# Designing a helical minibinder against PatD

A lone cysteine sits among leucines and isoleucines on a helix near the end of PatD, a heterocyst frequency control protein from *Prochlorothrix hollandica*. This largely helical protein, or possibly one domain of it, was the target for an 83-residue minibinder.

Target sequence: MAALQHHLQEGDRASDLIQEAFPPLHQFFQHHIATAQAPETLGTGSNRFQAIQTEVHKQMRLLALDMMFLRTAHPGAKQALRLQQIEQRLNLLQTYCGAIADLLPPP

Starting binder: EEEEEEEEEEEEKKKKRKKAIKEISKIIKALLSIEVRKYAKLVKALAKSISDSSDKKILLLLVKLLPLFAKLAYYLIEEEEKE

The two are predicted to dock like this:
Amino acid sequence: MAALQHHLQEGDRASDLIQEAFPPLHQFFQHHIATAQAPETLGTGSNRFQAIQTEVHKQMRLLALDMMFLRTAHPGAKQALRLQQIEQRLNLLQTYCGAIADLLPPP
Amino acid sequence: EEEEEEEEEEEEKKKKRKKAIKEISKIIKALLSIEVRKYAKLVKALAKSISDSSDKKILLLLVKLLPLFAKLAYYLIEEEEKE
Repeated sequence: MAALQHHLQEGDRASDLIQEAFPPLHQFFQHHIATAQAPETLGTGSNRFQAIQTEVHKQMRLLALDMMFLRTAHPGAKQALRLQQIEQRLNLLQTYCGAIADLLPPP
Repeated sequence: EEEEEEEEEEEEKKKKRKKAIKEISKIIKALLSIEVRKYAKLVKALAKSISDSSDKKILLLLVKLLPLFAKLAYYLIEEEEKE
């Protein structure tokens, strides 16, 4: 968290900020979501839940790799493509999380 | 009689575990809520300082994802309570 505040300068700010913003999100996922077992109470909906959950786990792993490669990427076309891929994965993750939430009873 | 007493003792252990899990779940949910608000506040403040719209967009997407993860975590914690 403190490192994010330090990177408020212009220039390479977005790449640094994105790389600093992701680890807390990733740790939250790993500690609270990735280790949890699929609910057994979903009945016939469990196949859809498991399929979407598998995609969420996959996208989180790929996103972590994207963040790793972004850390070493130089400014330019390759960095821009990596950022575009990250955006696509984040949009996909939001869609998948919405789909899982629709299968779950309200909290 | 021994079977009945052992079954009742095991049921009491399950009730105590369920109560303990519920109390832990309340604490975890409260901590998750604090983490979510802290993260969102920090990332939104950083996003406001950035002029590049594509980079700001990615940061805002990260902010939006954490509440969705928290919702999933709350549900999974509650499902564990039912076990």

All structures and outcomes were computed rather than measured, with each effect judged by comparing predicted interfaces. The starting binder had no reliable placement on PatD. Each variant was made from the best design so far and compared with it.

## The first half of the binder's second helix

Leu65→His was predicted to bind worse than the starting design. Histidine put a polar ring in place of an aliphatic side chain, but neither version docked convincingly, so no contact could explain the difference.

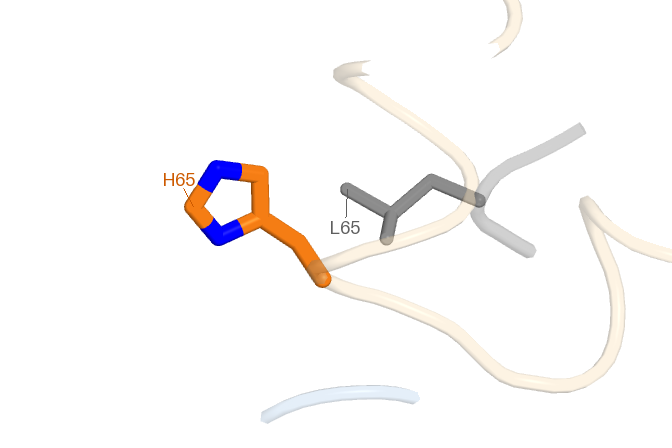
Leu65→His, with the old binder laid onto the new pose, the old side chain in gray and the new in orange; target residues, blue in other close-ups, are too distant to be drawn. Each close-up shows one of several predicted models, with close polar atoms joined by dashes; some don't hold up in repeat predictions, and the text doesn't count them.

Ile58→Glu together with Glu79→Ala also lowered predicted binding. One substitution added a negative charge and the other removed one farther along the helix. The pose stayed uncertain, and their effects could not be separated.

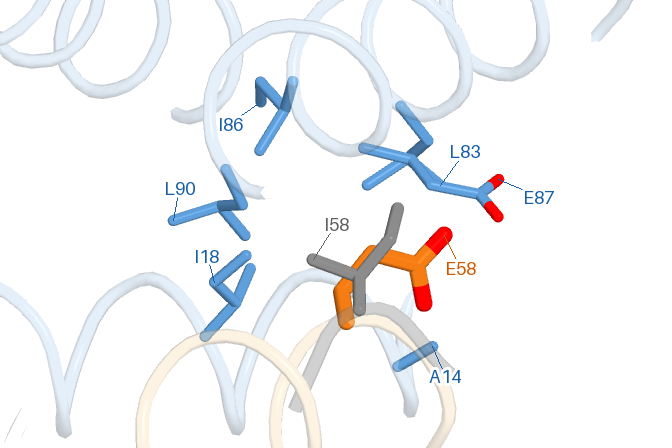
Ile58→Glu, with target residues including Ile18, Leu83, Ile86 and Glu87.

A variant combining Leu62→Asn and Leu65→Ile was predicted to bind worse. Asparagine is polar, and both new residues favor helices less than leucine does, but without a dependable pose these remained only possible causes.

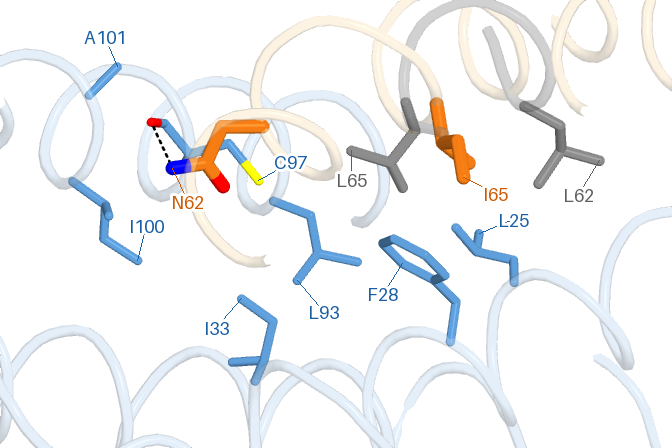
Leu62→Asn and Leu65→Ile, with target residues including Leu25, Phe28, Ile33 and Leu93.

With Leu65→Tyr, the predicted binding was again worse. A large aromatic side chain left the binder's placement unresolved, as histidine had.

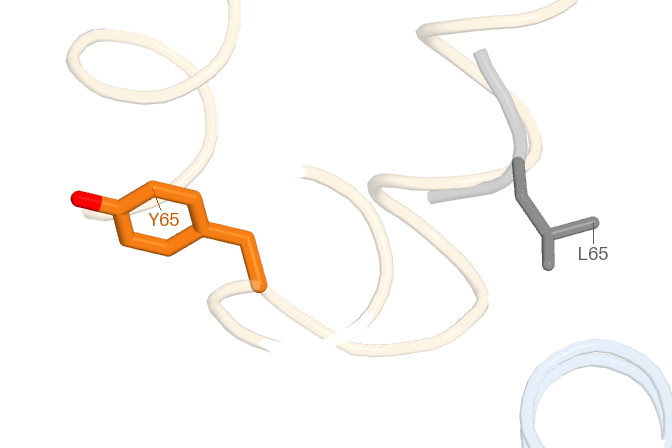
Leu65→Tyr, with the old binder laid onto the new pose and no target residue near enough to draw.

Leu61→Ala was expected to bind worse too. It removed hydrophobic surface, though there was no trustworthy interface in which to trace the loss. The starting sequence remained the best design so far.

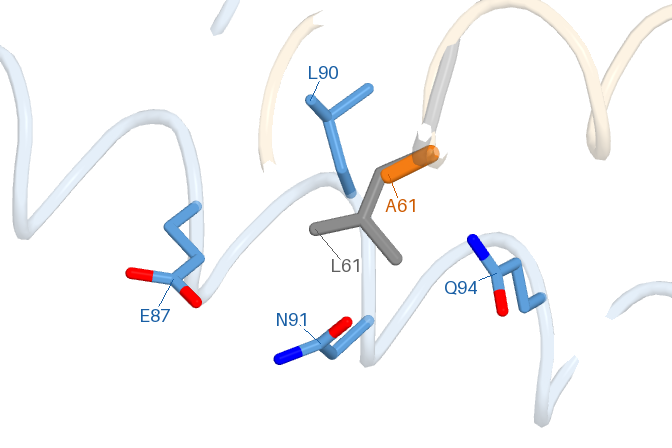
Leu61→Ala, with target Glu87, Leu90, Asn91 and Gln94.

## PatD's proline tail and the neighboring hydrophobic surface

Tyr75→Arg was predicted to bind far better and was carried forward. The binder now took a defined pose, with Arg75 lying against target Leu104 and Pro107 and hydrogen bonding to the backbone of Pro105. Prolines offer carbonyl oxygens but no backbone NH, so a long, flexible hydrogen-bond donor suits this tail. That fit may have helped fix the binder's position.

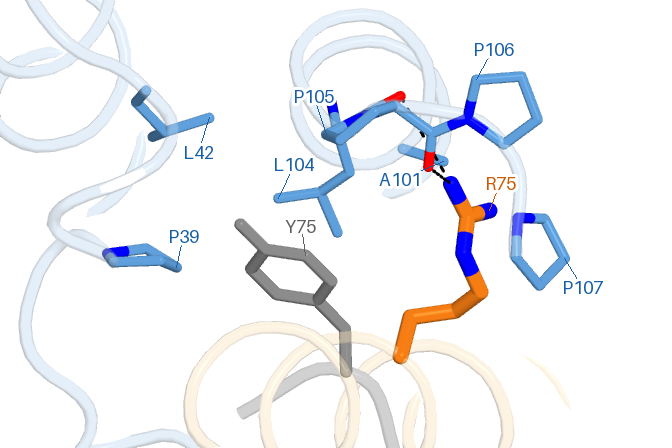
Tyr75→Arg, with target residues including Leu104, Pro105, Pro106 and Pro107.

Phe69→Lys made the predicted binding far worse. The phenylalanine had nestled among target Leu25, Phe28, Phe29, Ile33, Met60 and the lone cysteine, Cys97. With lysine, the binder no longer docked reliably, probably because this nonpolar pocket could not compensate for a buried charge.

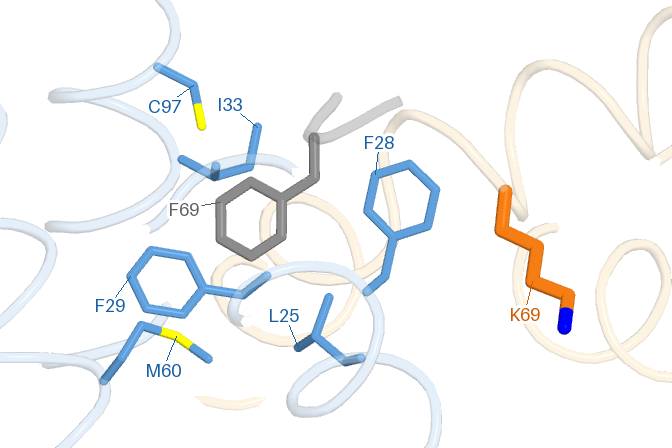
Phe69→Lys laid onto the earlier design's pose, with target Leu25, Phe28, Phe29, Ile33, Met60 and Cys97.

Glu78→Phe left predicted binding about the same and was not kept. The glutamate had only grazed target Pro107, and the phenylalanine found no consistent partner, while binder Leu72 lost contact with target Ile33. Position 78 seemed too peripheral to make use of a hydrophobic ring.

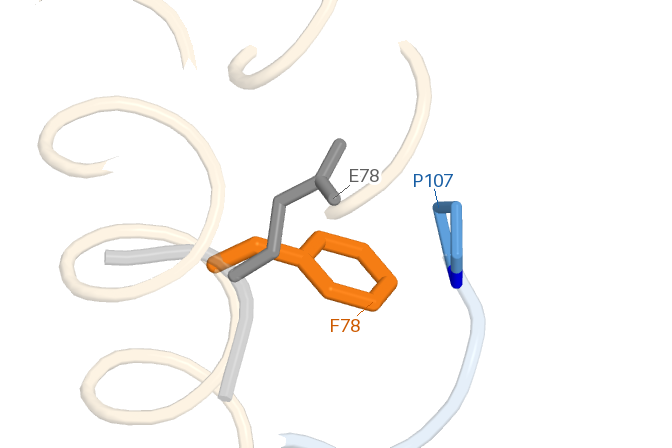
Glu78→Phe, with target Pro107.

Glu79→Arg likewise made little predicted difference and was set aside. Glutamate had touched target Pro39 and Pro105 and hydrogen bonded to Thr41, whereas arginine retained only Pro39. Binder Leu76 shifted from target Pro39 to Ala36, binder Phe69 lost target Ile33, and binder Glu83 lost a hydrogen bond to the backbone of target Glu40. Tolerance of a charge reversal suggested that this edge was adaptable.

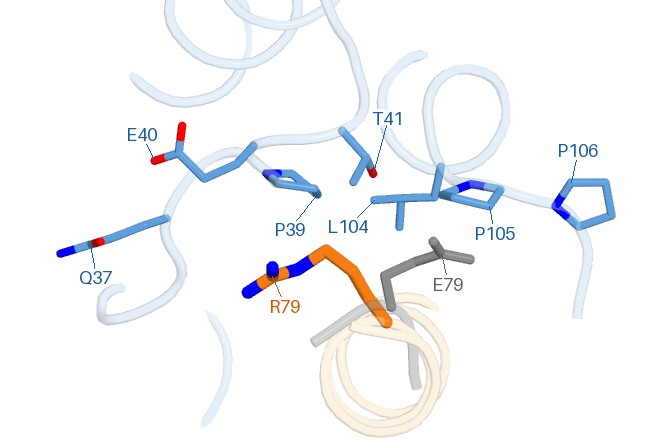
Glu79→Arg, with target residues including Pro39, Glu40, Thr41 and Pro105.

## The hydrophobic face along PatD's helices

The pair Ile58→Phe and Leu72→Gln was predicted to bind far worse. Ile58 had rested against target Ile18, Leu83 and Glu87, and Leu72 against target Ile33 and Ile100. The variant had no settled pose. The ring may have crowded the first site, or the polar amide may have been unwelcome in the second, but neither was tested alone.

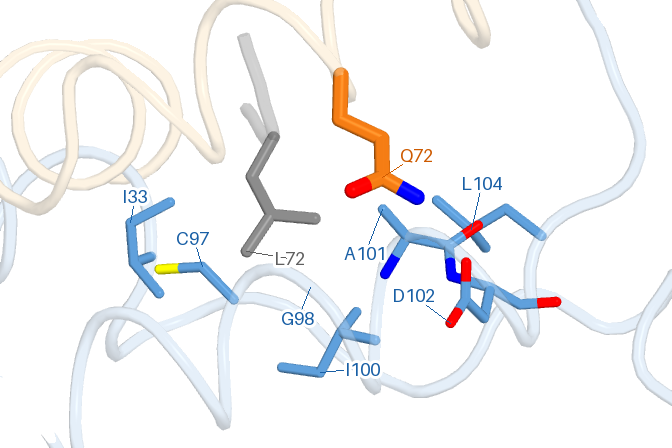
Leu72→Gln laid onto the earlier design's pose, with target residues including Ile33, Cys97 and Ile100.

Leu66→Phe with Leu72→Val improved predicted binding, giving a new best design so far. Phe66 kept the leucine's contacts with target Leu25 and Phe28 and added Pro24. Val72 kept target Ile33 and Ile100 and added Cys97. Elsewhere, binder Ile58 gained target Ile86, binder Leu62 gained target Ala21, and binder Lys64 gained target Gln94.

Both positions stayed hydrophobic, one growing and the other shrinking, which may have seated the whole helix more closely. The credit belonged to the pair.

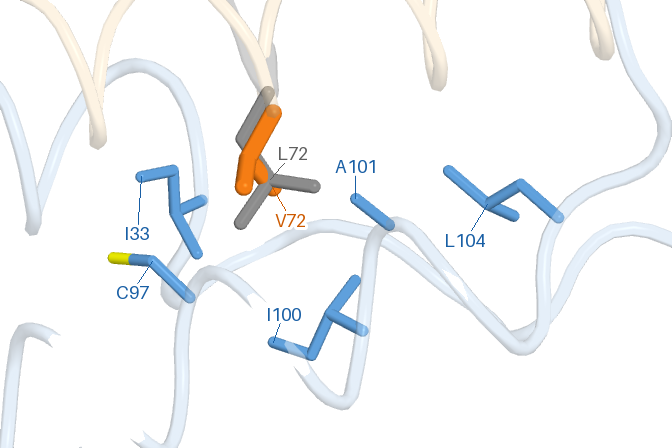
Leu72→Val, with target Ile33, Cys97, Ile100, Ala101 and Leu104.

Ala70→Gly was predicted to bind worse. Alanine's methyl group had sat against target Phe28, which glycine scarcely reached. Binder Leu62 moved from target Ala21 to Ile18 and binder Leu65 gained target Leu90, but binder Tyr39 and Ile58 lost their packing against target Ala21 and Ile86, respectively. Losing the methyl and making the helix more flexible could both have contributed.

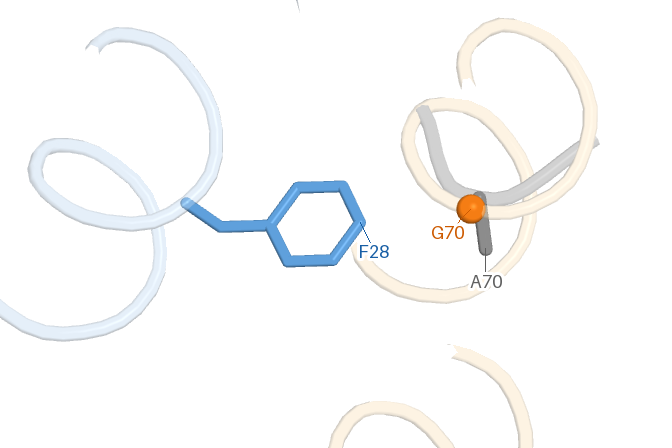
Ala70→Gly, with target Phe28.

## The rims and the central pocket

Asp55→Gln was predicted to bind better and joined the best design so far. Aspartate had touched target Ala14 and Ile18. Glutamine kept both, reached Leu83 and formed a hydrogen bond to the backbone of target Ser15. A longer, neutral side chain plausibly suited this mostly nonpolar rim, and its amide could donate a hydrogen bond where a carboxylate could not.

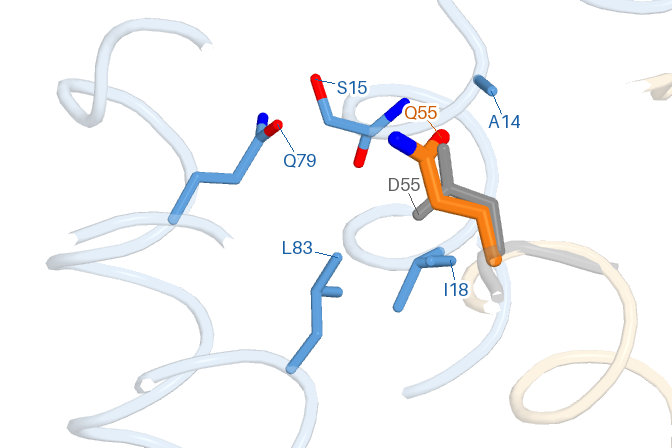
Asp55→Gln, with target Ala14, Ser15, Ile18, Gln79 and Leu83.

Glu79→Ala, this time alone, left predicted binding essentially unchanged and was not adopted. Alanine still touched target Pro39 and Pro105 but gave up the hydrogen bond to Thr41. Binder Leu76 gained target Ala36, and binder Glu78 gained target Pro107. As with arginine, the Thr41 bond appeared dispensable.

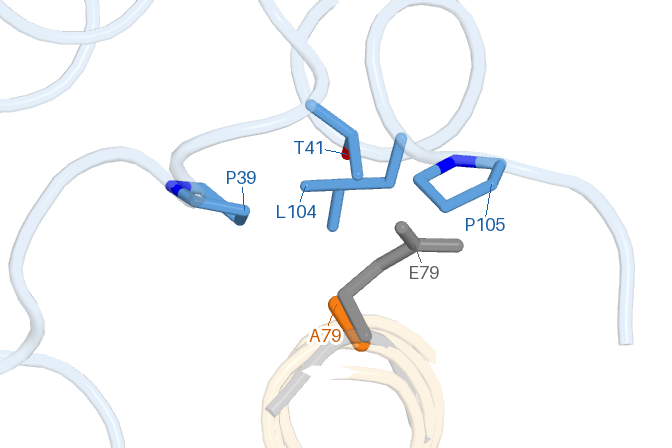
Glu79→Ala, with target Pro39, Thr41, Leu104 and Pro105.

Phe69→Met was predicted to bind about as well as the best design so far, which kept its phenylalanine. Methionine maintained contact with target Leu25, Phe28, Phe29 and Ile33 but not Met60 or Cys97, and binder Leu68 also lost Cys97. Set beside the lysine result, this suggested that the pocket needed a sizable nonpolar side chain, though not necessarily an aromatic one.

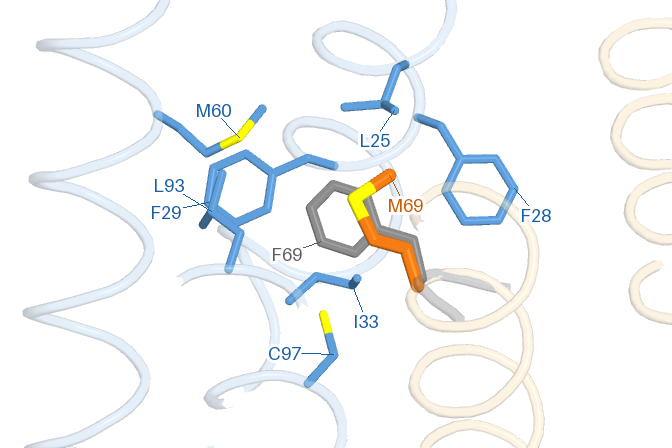
Phe69→Met, with target residues including Leu25, Phe28, Phe29, Met60 and Cys97.

Combining Ser54→Lys with Phe69→Met also brought no appreciable change in predicted binding, and neither was retained. Serine had only brushed target Leu83. Lysine lay against it, hydrogen bonded to target Gln84 and formed a salt bridge with target Glu87, while Met69 behaved as before. Since methionine alone had been neutral, lysine apparently added little, perhaps because water competes well for polar groups at a rim.

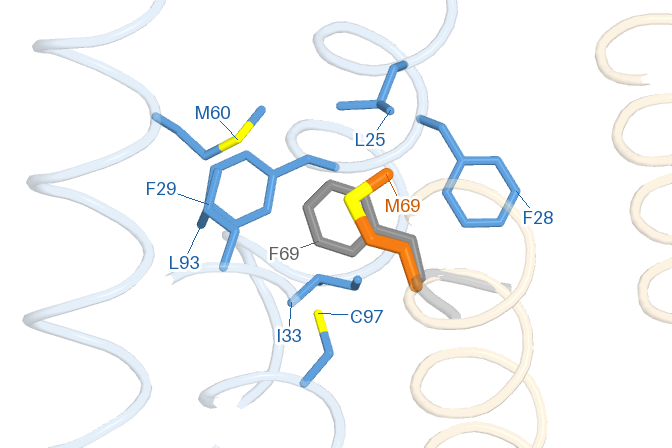
Phe69→Met in the variant also carrying Ser54→Lys, with target residues including Leu25, Phe28, Phe29 and Ile33.

Ile50→Val together with Leu59→Tyr was predicted to bind worse. In the binder's loop, valine kept target Ala14 but lost Leu17. Tyr59 added target Ala21 to the leucine's partners, Leu17 and Ile18. Binder Ile58 gained target Glu87, and binder Leu62 gained target Ile18 and Met67.

On the binder's first helix, however, Leu32 lost target His32, and Tyr39 lost both its packing against target Ala21 and its hydrogen bond to that residue's backbone. The bulkier Tyr59 may have displaced Tyr39, although the shorter valine could also have been responsible.

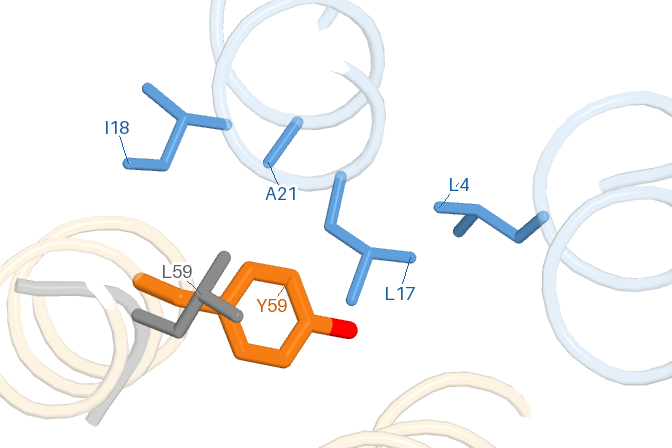
Leu59→Tyr, with target Leu4, Leu17, Ile18 and Ala21.

## The whole interface

The best design overall carried Asp55→Gln, Leu66→Phe, Leu72→Val and Tyr75→Arg. It was predicted to bind far better than the starting design, and its interface was modelled with confidence.

Final binder: EEEEEEEEEEEEKKKKRKKAIKEISKIIKALLSIEVRKYAKLVKALAKSISDSSQKKILLLLVKLFPLFAKVAYRLIEEEEKE

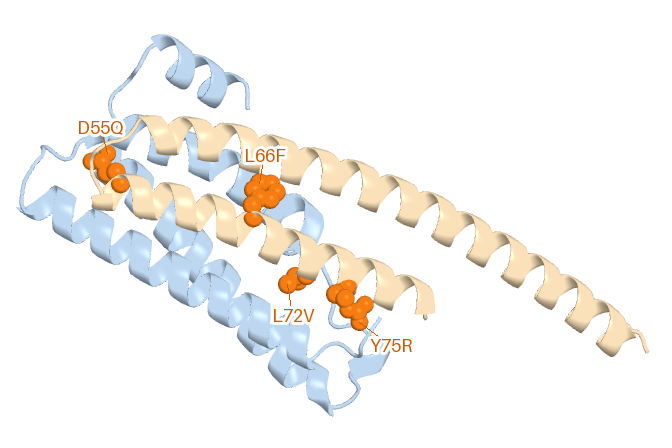
The final complex, with the target in pale blue, the binder in pale orange and the side chains that differ from the start as orange spheres.

The predictions favored a long hydrophobic face on the binder's second helix. At its center, position 69 needed a large nonpolar residue, Phe or Met, for the pocket around target Leu25, Phe28, Phe29 and Ile33. Phe66 and Val72 were favored as a pair on either side, and Ala70 was preferred to glycine against target Phe28.

Binder Ile58, Leu59, Leu61, Leu62 and Leu65 extended that face over target Ile18, Leu90 and their neighbors, though none was varied alone in a well-placed binder. Leu32, Tyr39, Leu42 and Leu46 on the binder's first helix provided further support.

At the ends of the face, the predictions favored long side chains able to hydrogen bond to the target's backbone: Arg75 at Pro105, which brought the large gain, and Gln55 at Ser15. Binder positions 54, 78 and 79 tolerated the substitutions tried without benefiting from them.

The predictions argued against a charge at binder position 69, glycine at 70, and the pairings of Phe58 with Gln72 and Val50 with Tyr59. They favored preserving a continuous nonpolar fit between the two backbone hydrogen bonds over adding further contacts at the rim.